Designing a nanobody against a menaquinone biosynthesis protein

The target was a menaquinone biosynthesis protein from Pseudomonadota: MSVSAFNRRWAAVILEALTRHGVRHVCIAPGSRSTPLTLAAAENPAFIHHTHFDERGLGHLALGLAKASKQPVAVIVTSGTAVANLYPALIEAGLTGEKLILLTADRPPELIDCGANQAIRQAGMFASHPSQTLSLPRPTQDIPARWLVSTIDNALAMLHAGALHINCPFAEPLYGDMNDTGLVWQQRLGDWWQDEKPWLARSASTGKRQNSATGSSGDKNAASL

The starting nanobody, numbered sequentially like the target, was: QVQLQESGGGLVQPGGSLRLSCAASGSISSIIIAGWYRQAPGKQREPVAISLDPDSTSYAEPVKGRFTISRDNAQNKVYLQMNSLKPEDTAVYYCWLLVQGQPGKSWGQGTQVTVSS

The predicted pose of the binder on its target:
């Protein structure tokens, strides 16, 4: 069982889910804790990658990309004070209406509970300024991949303007081989990997993307897309 | 388009050193991430080292303390200093880059390193 391999499979589901909502530009700040997110973004061919020497500048670059593309833009940052440097751009997104998806890497919950007086509470750092805040659990195969995708889809569906803050804890080791750890866990998403649309795209007519609605007719060739 | 060319491989005795170089050509604004992978005969490609920025590096366990990744962003070059080489380090070494404004990773062609007495 490889922690680093599963961290990357978990992050790959997050980044792929974002592509289904039109995210194409990803702004990446340097940092070790964010390695699983950074590598997941690097491996996904749908993304164009950007960096800046300064995280505050990176946040404003992301705003500019969102204005120009008229699509949500993702920002990946490591843990700690790097997260706080996104605050000015996050506030501006709320005022001007651009959609920013802030993926902030964090220490796992067991390290946050160490009681160090320097511990950063990243999940609530931005208070009421994000349009939404989502605190993910640490990556685990005990949580279905469908829960993760659905959670991202719902947050994106509710995001009409401004920032979505997604706090992403990762345990060490953060770097290592991509082996087959978590491959079955990912494969339970089935045709979602080939479909290129959000899982919830078919639910607007009270018909669901469940077996009763798509299983009998959709297993052959779904007509809705 | 970005093209990568590795160099500096060769035959070396155990305990020896080599320095691999990876030169990027084309219109390159900046390197975001650089890394090295290796593939020994009959084995899967495995990570060696990653540079998230000039001061933030990580290494695979078999090479920690012996290998050092570095980069020269002004010249668009990435290096792998390999010290205390062992026969199990014998492999083709590949560099890869994630570059500003480009989709996906760019890969090199590989350079052979052979550690043999």
């Amino acid at each position: 069982m490889s922690v680093s391999a599963f961290n990357r499979r978990w992050a790959a589901v997050i980044l792929e889910a974002l592509t289904r909502h039109g995210v194409r530009h990803v702004c990446i700040a340097p940092g070790s804790r964010s390695t699983p997110l950074t590598l997941a973004a690097a491996e996904n061919p749908a993304f164009i990658h950007h960096t800046h020497f300064d995280e505050r500048g990176l946040g404003h670059l992301a705003l500019g990309l969102a204005k120009a593309s008229k699509q949500p833009v993702a920002v990946i940052v490591t843990s700690g004070t790097a997260v706080a440097n996104l605050y000015p751009a996050l506030i501006e997104a709320g005022l001007t209406g651009e959609k920013l998806i802030l993926l902030t890497a964090d220490r796992p919950p067991e390290l946050i509970d160490c009681g160090a007086n320097q511990a950063i509470r990243q999940a609530g750092m931005f208070a009421s300024h994000p349009s939404q805040t989502l605190s993910l659990p640490r990556p685990t195969q005990d949580i279905p991949a469908r829960w993760l995708v659905s959670t991202i889809d719902n947050a994106l569906a509710m995001l009409h303007a401004g920032a979505l803050h997604i706090n992403c804890p990762f345990a060490e080791p953060l770097y290592g081989d991509m082996n087959d750890t978590g491959l079955v866990w990912q494969q339970r998403l089935g045709d979602w990997w080939q479909d290129e649309k959000p899982w919830l795209a078919r639910s607007a007519s009270t018909g669901k993307r469940q077996n009763s609605a798509t299983g009998s007719s959709g297993d052959k060739n779904a007509a809705s897309l | 388009q970005v093209q990568l060319q590795e160099s500096g491989g060769g035959l070396v005795q155990p305990g020896g050193s080599l320095r691999l170089s990876c030169a990027a050509s084309g219109s390159i604004s900046s390197i975001i991430i650089a890394g090295w992978y290796r593939q020994a005969p009959g084995k899967q490609r495995e990570p060696v080292a990653i540079s998230l920025d000039p001061d933030s590096t990580s290494y695979a366990e078999p090479v920690k303390g012996r290998f050092t990744i570095s980069r020269d962003n002004a010249q668009n070059k990435v290096y792998l200093q390999m010290n205390s080489l062992k026969p199990e380090d014998t492999a083709v070494y590949y560099c890869w880059l994630l570059v500003q404004g480009q989709p996906g990773k760019s890969w090199g062609q590989g350079t052979q390193v052979t550690v043999s007495s």

Nothing here was measured, and every structure and binding effect is a computational prediction.

The first variant, I33→Y in the nanobody's CDR1, was predicted to impair binding. Isoleucine rested against the target's T38, and tyrosine also reached A42. But the binder's D53 lost contact with target P30, and its Q100 lost a hydrogen bond to target H50, suggesting that the larger ring disturbed the fit elsewhere.

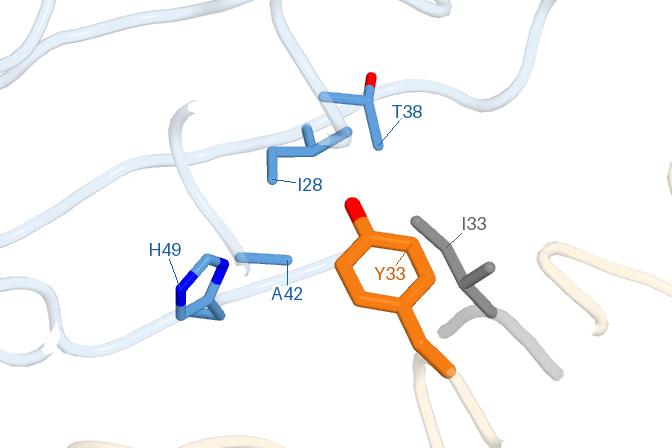
I33→Y near target T38 and A42, with the old side chain gray, the new one orange and target residues blue. Here and below, any dashes link polar atoms that lie close in one sampled model; a bond that most other predictions lack is treated as absent in the text.

L98→F, in CDR3, had a strongly negative predicted effect. Leucine had nestled against the target's A42 and H49, whereas with phenylalanine the nanobody could not be placed reliably. Both are hydrophobic, so size or shape was the likely problem.

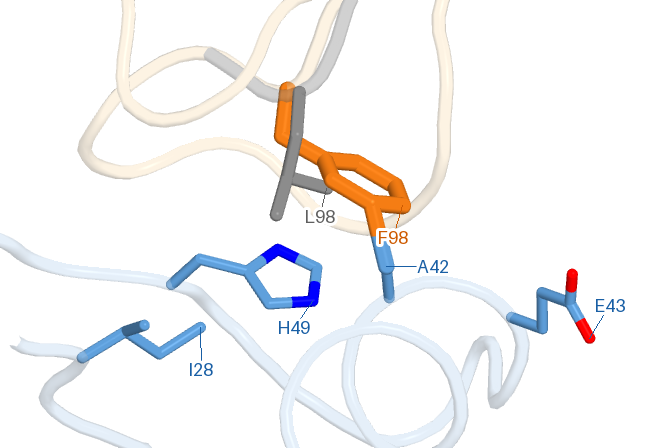
L98→F near target A42 and H49.

Combining S58→F in CDR2 with L98→H and G104→A in CDR3 was expected to reduce affinity greatly. In the parent, S58 touched target Y175, L98 met target A42 and H49, and G104 only grazed the surface. No dependable complex emerged, and no single substitution could be blamed.

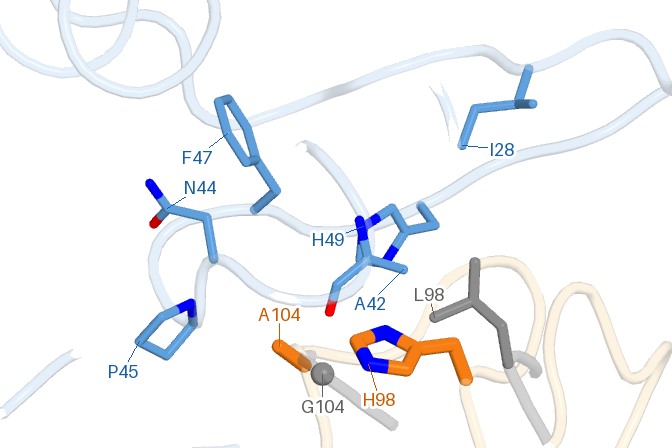
L98→H and G104→A near target A42, F47 and H49.

L52→P, in CDR2, was predicted to diminish binding sharply. Leucine only skimmed the target's P30–S32 and T35, yet the variant had no convincing binding position. Proline restricts the backbone and may have distorted CDR2.

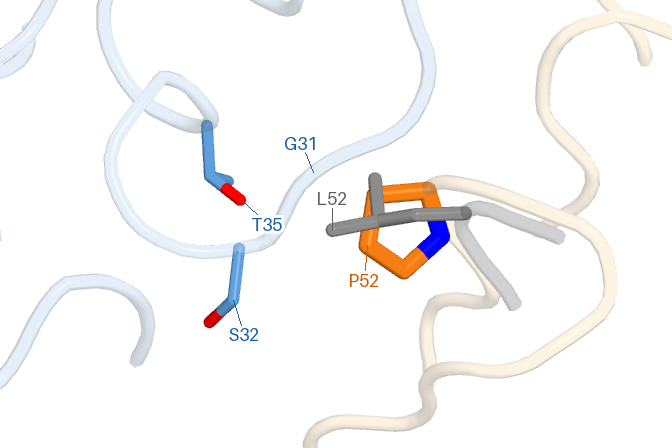
L52→P near target G31, S32 and T35.

A variant carrying I33→V in CDR1 with Q100→E and Q102→R in CDR3 was predicted to bind more tightly, and became the parent. The smaller valine eased away from target T38. Glutamate preserved hydrogen bonds to the target's H50 and T51 backbone, while arginine kept a bond from its own backbone to target H49. Elsewhere, the backbone of binder A49 gained a hydrogen bond to target Y175. That may have helped, but the substitutions' separate contributions were unresolved.

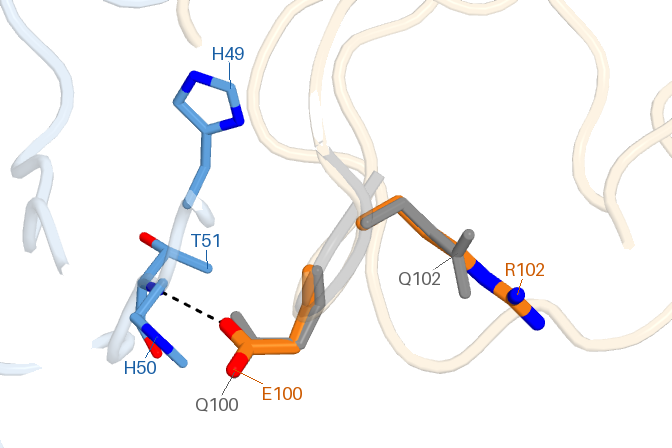
Q100→E and Q102→R beside target H49, H50 and T51.

Together, I32→Q, S56→N and L98→D, one in each CDR, were predicted to impair binding severely. I32 had lain against the target's I28 and H49–T51, and L98 against its A42 and H49, while S56 made little contact. The variant had no reliable placement, plausibly because burying polar or charged groups in place of hydrocarbon is costly.

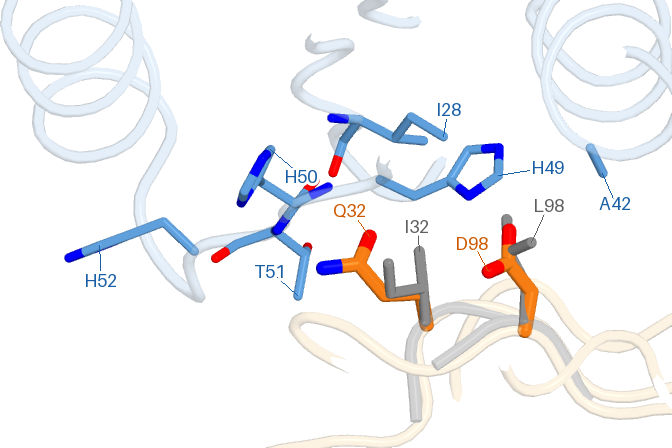
I32→Q and L98→D, laid onto the parent's pose, near target I28, A42 and H49–H52.

S56→I, in CDR2, was expected to enhance affinity and was carried forward. Serine had merely brushed the target's G31 and S32, whereas isoleucine settled against both and P30, probably covering that loop better with its larger nonpolar surface. Binder G104 also gained a backbone hydrogen bond with target F47.

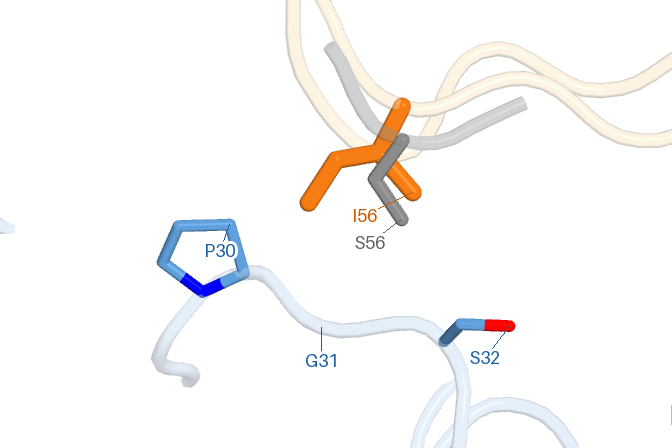
S56→I beside target P30, G31 and S32.

With G101→L in CDR3, the nanobody was predicted to bind more weakly. Glycine's backbone had paired with that of target H49. Leucine paired instead with target T51 and touched H52, in a different binding arrangement. The original fit may have depended on glycine's smallness or flexibility.

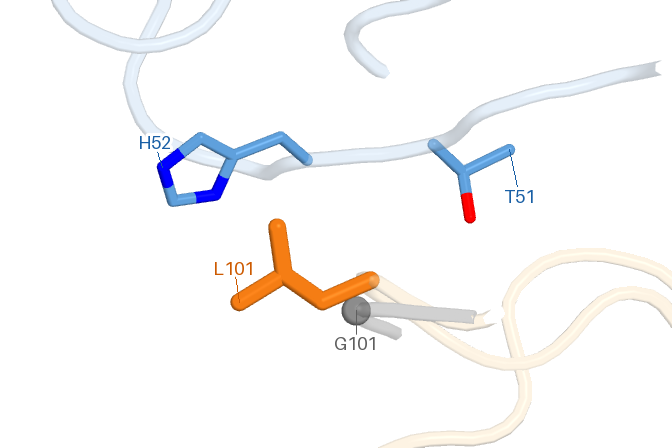
G101→L near target T51 and H52, with the parent laid onto the new pose.

D53→S in CDR2, with V99→L and K105→I in CDR3, was predicted to boost binding, giving a new parent. Position 53 still touched target P30, and 99 still hardly reached target H49. Position 105 gave up a salt bridge to target E43, kept A42 and gained L225. The binder's framework residues Y37 and W107 now met target S224 and L225 respectively, although G104's backbone bond disappeared. Hydrophobic packing around L225 may have outweighed the losses.

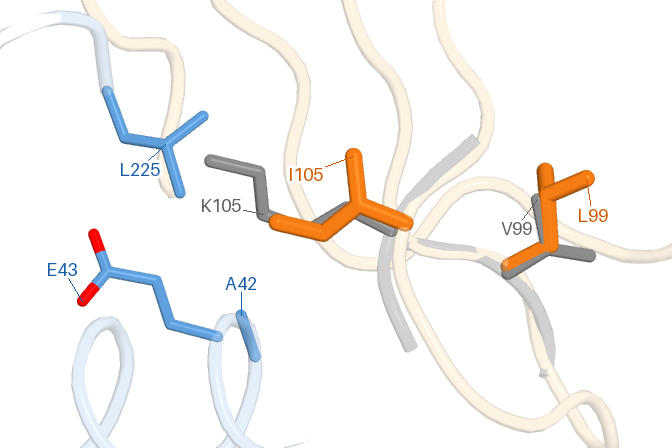
K105→I and V99→L, with target A42, E43 and L225.

The reversal S53→D left predicted binding essentially unchanged, so serine stayed. Either residue contacted target P30, suggesting that the preceding gain came from one or both CDR3 substitutions.

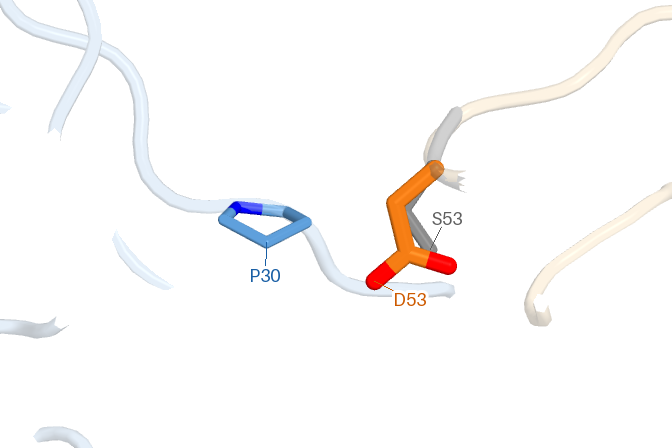
S53→D beside target P30.

For L52→N in CDR2 with E100→Q and G104→W in CDR3, the predicted effect was negative. Asparagine replaced glancing contacts with hydrogen bonds to the target's T35 and G31 backbone. However, glutamine lacked glutamate's bond to target H50, the new tryptophan found little to touch, and binder W107 left target L225. New hydrogen bonds evidently did not guarantee a net gain.

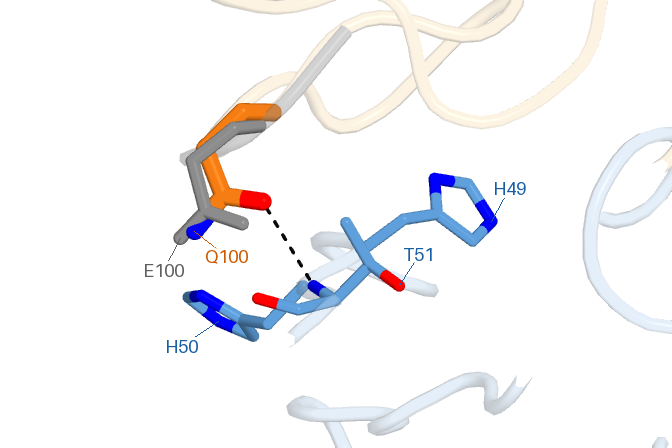
E100→Q beside target H49, H50 and T51.

I32→F, I50→V and P103→A, spanning the three CDRs, were expected to reduce affinity substantially. Phenylalanine lost isoleucine's contact with target H50, and the shorter valine kept target Y175 but no longer reached L39. Position 103 remained peripheral. Although binder L52 gained contact with target T35, binder W96 lost target L39, I56 lost target S32, and E100 lost its bond to target H50. The fit appeared to loosen broadly.

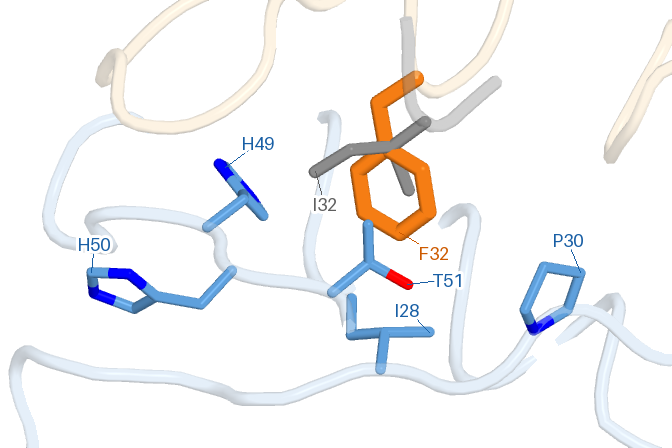
I32→F near target I28, P30 and H49–T51.

The variant with V33→I, L52→I and G101→P was predicted to bind far more weakly. The nanobody sat differently, with I33 against target L39 and I52 against target T35 and Y175, where their predecessors had made only light contacts. Position 101 lost its backbone bond to target H49. Proline, rigid and lacking an amide hydrogen, was a plausible cause, though it was not tested alone.

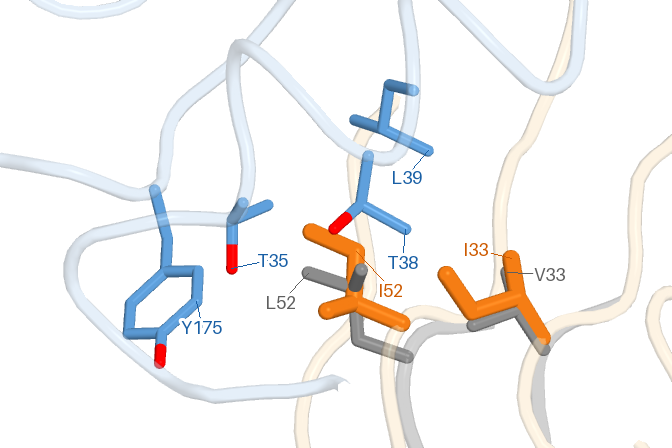
L52→I and V33→I near target T35, T38, L39 and Y175, with the parent laid onto the new pose.

E100→T, in CDR3, had a roughly neutral predicted effect and was not kept. Threonine retained the hydrogen bond to the target's T51 backbone but neither bonded to nor rested against H50, so those H50 contacts appeared dispensable.

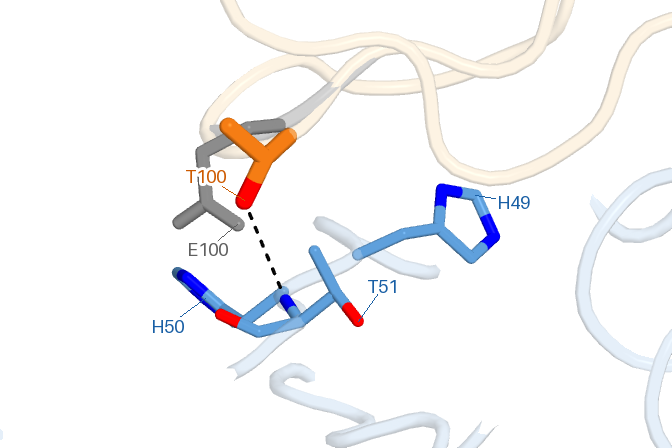
E100→T beside target H49, H50 and T51.

I105→H, also in CDR3, was predicted to diminish binding. Histidine bonded to the target's A42 backbone and touched E43 but abandoned L225, while binder Y37 lost target S224. Like the original lysine, it faced E43, suggesting that nonpolar contact with L225 was worth more.

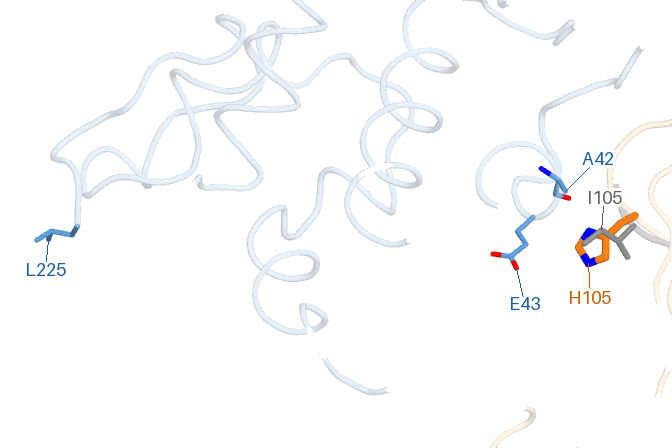
I105→H near target A42, E43 and L225.

S58→A and Y59→W in CDR2, with E100→R in CDR3, were predicted to impair binding greatly. The CDR2 contacts with target Y175 changed little. Arginine, however, lost the bonds to both target H50 and T51, and binder Y37 parted from target S224. A long, positive side chain may have suited this strand poorly, although its effect was not isolated.

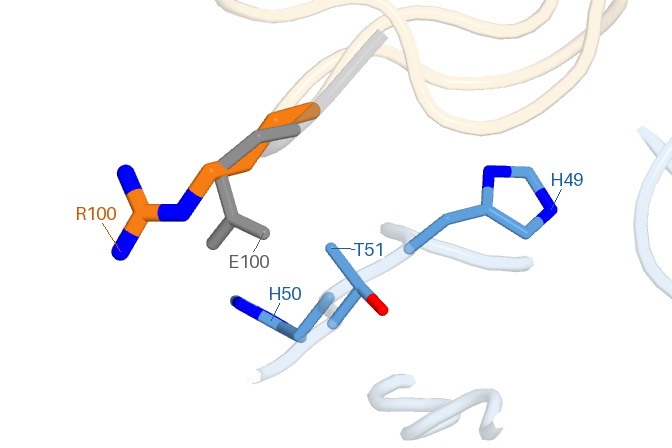
E100→R beside target H49, H50 and T51.

The best design carried I33→V, D53→S, S56→I, V99→L, Q100→E, Q102→R and K105→I. It was predicted to bind much more tightly than the starting nanobody, with a confidently modelled interface.

Its sequence was: QVQLQESGGGLVQPGGSLRLSCAASGSISSIIVAGWYRQAPGKQREPVAISLSPDITSYAEPVKGRFTISRDNAQNKVYLQMNSLKPEDTAVYYCWLLLEGRPGISWGQGTQVTVSS

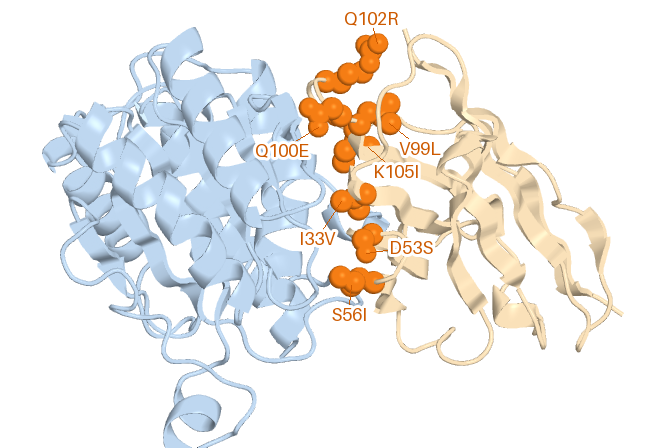
The final complex, with the target pale blue, the binder pale orange and side chains that differ from the start as orange spheres.

Overall, the predictions favored a binder with well-fitted nonpolar side chains: I32 against the target's I28 and H49–T51, L98 against its A42 and H49, and I50 and W96 against its L39. They also favored aliphatic residues at binder position 56, covering target P30–S32, and at 105, joining W107 on target L225. Along the target's H49–T51 stretch, they favored backbone hydrogen bonds from binder G101 and R102, and a residue at 100, such as glutamate or threonine, able to bond to T51. They argued against tyrosine at 33, proline at 52, histidine at 105, and replacing L98 or G101. Less certainly, since these came only in combinations, they disfavored polar or aromatic residues at 32, a shorter side chain at 50 and arginine at 100.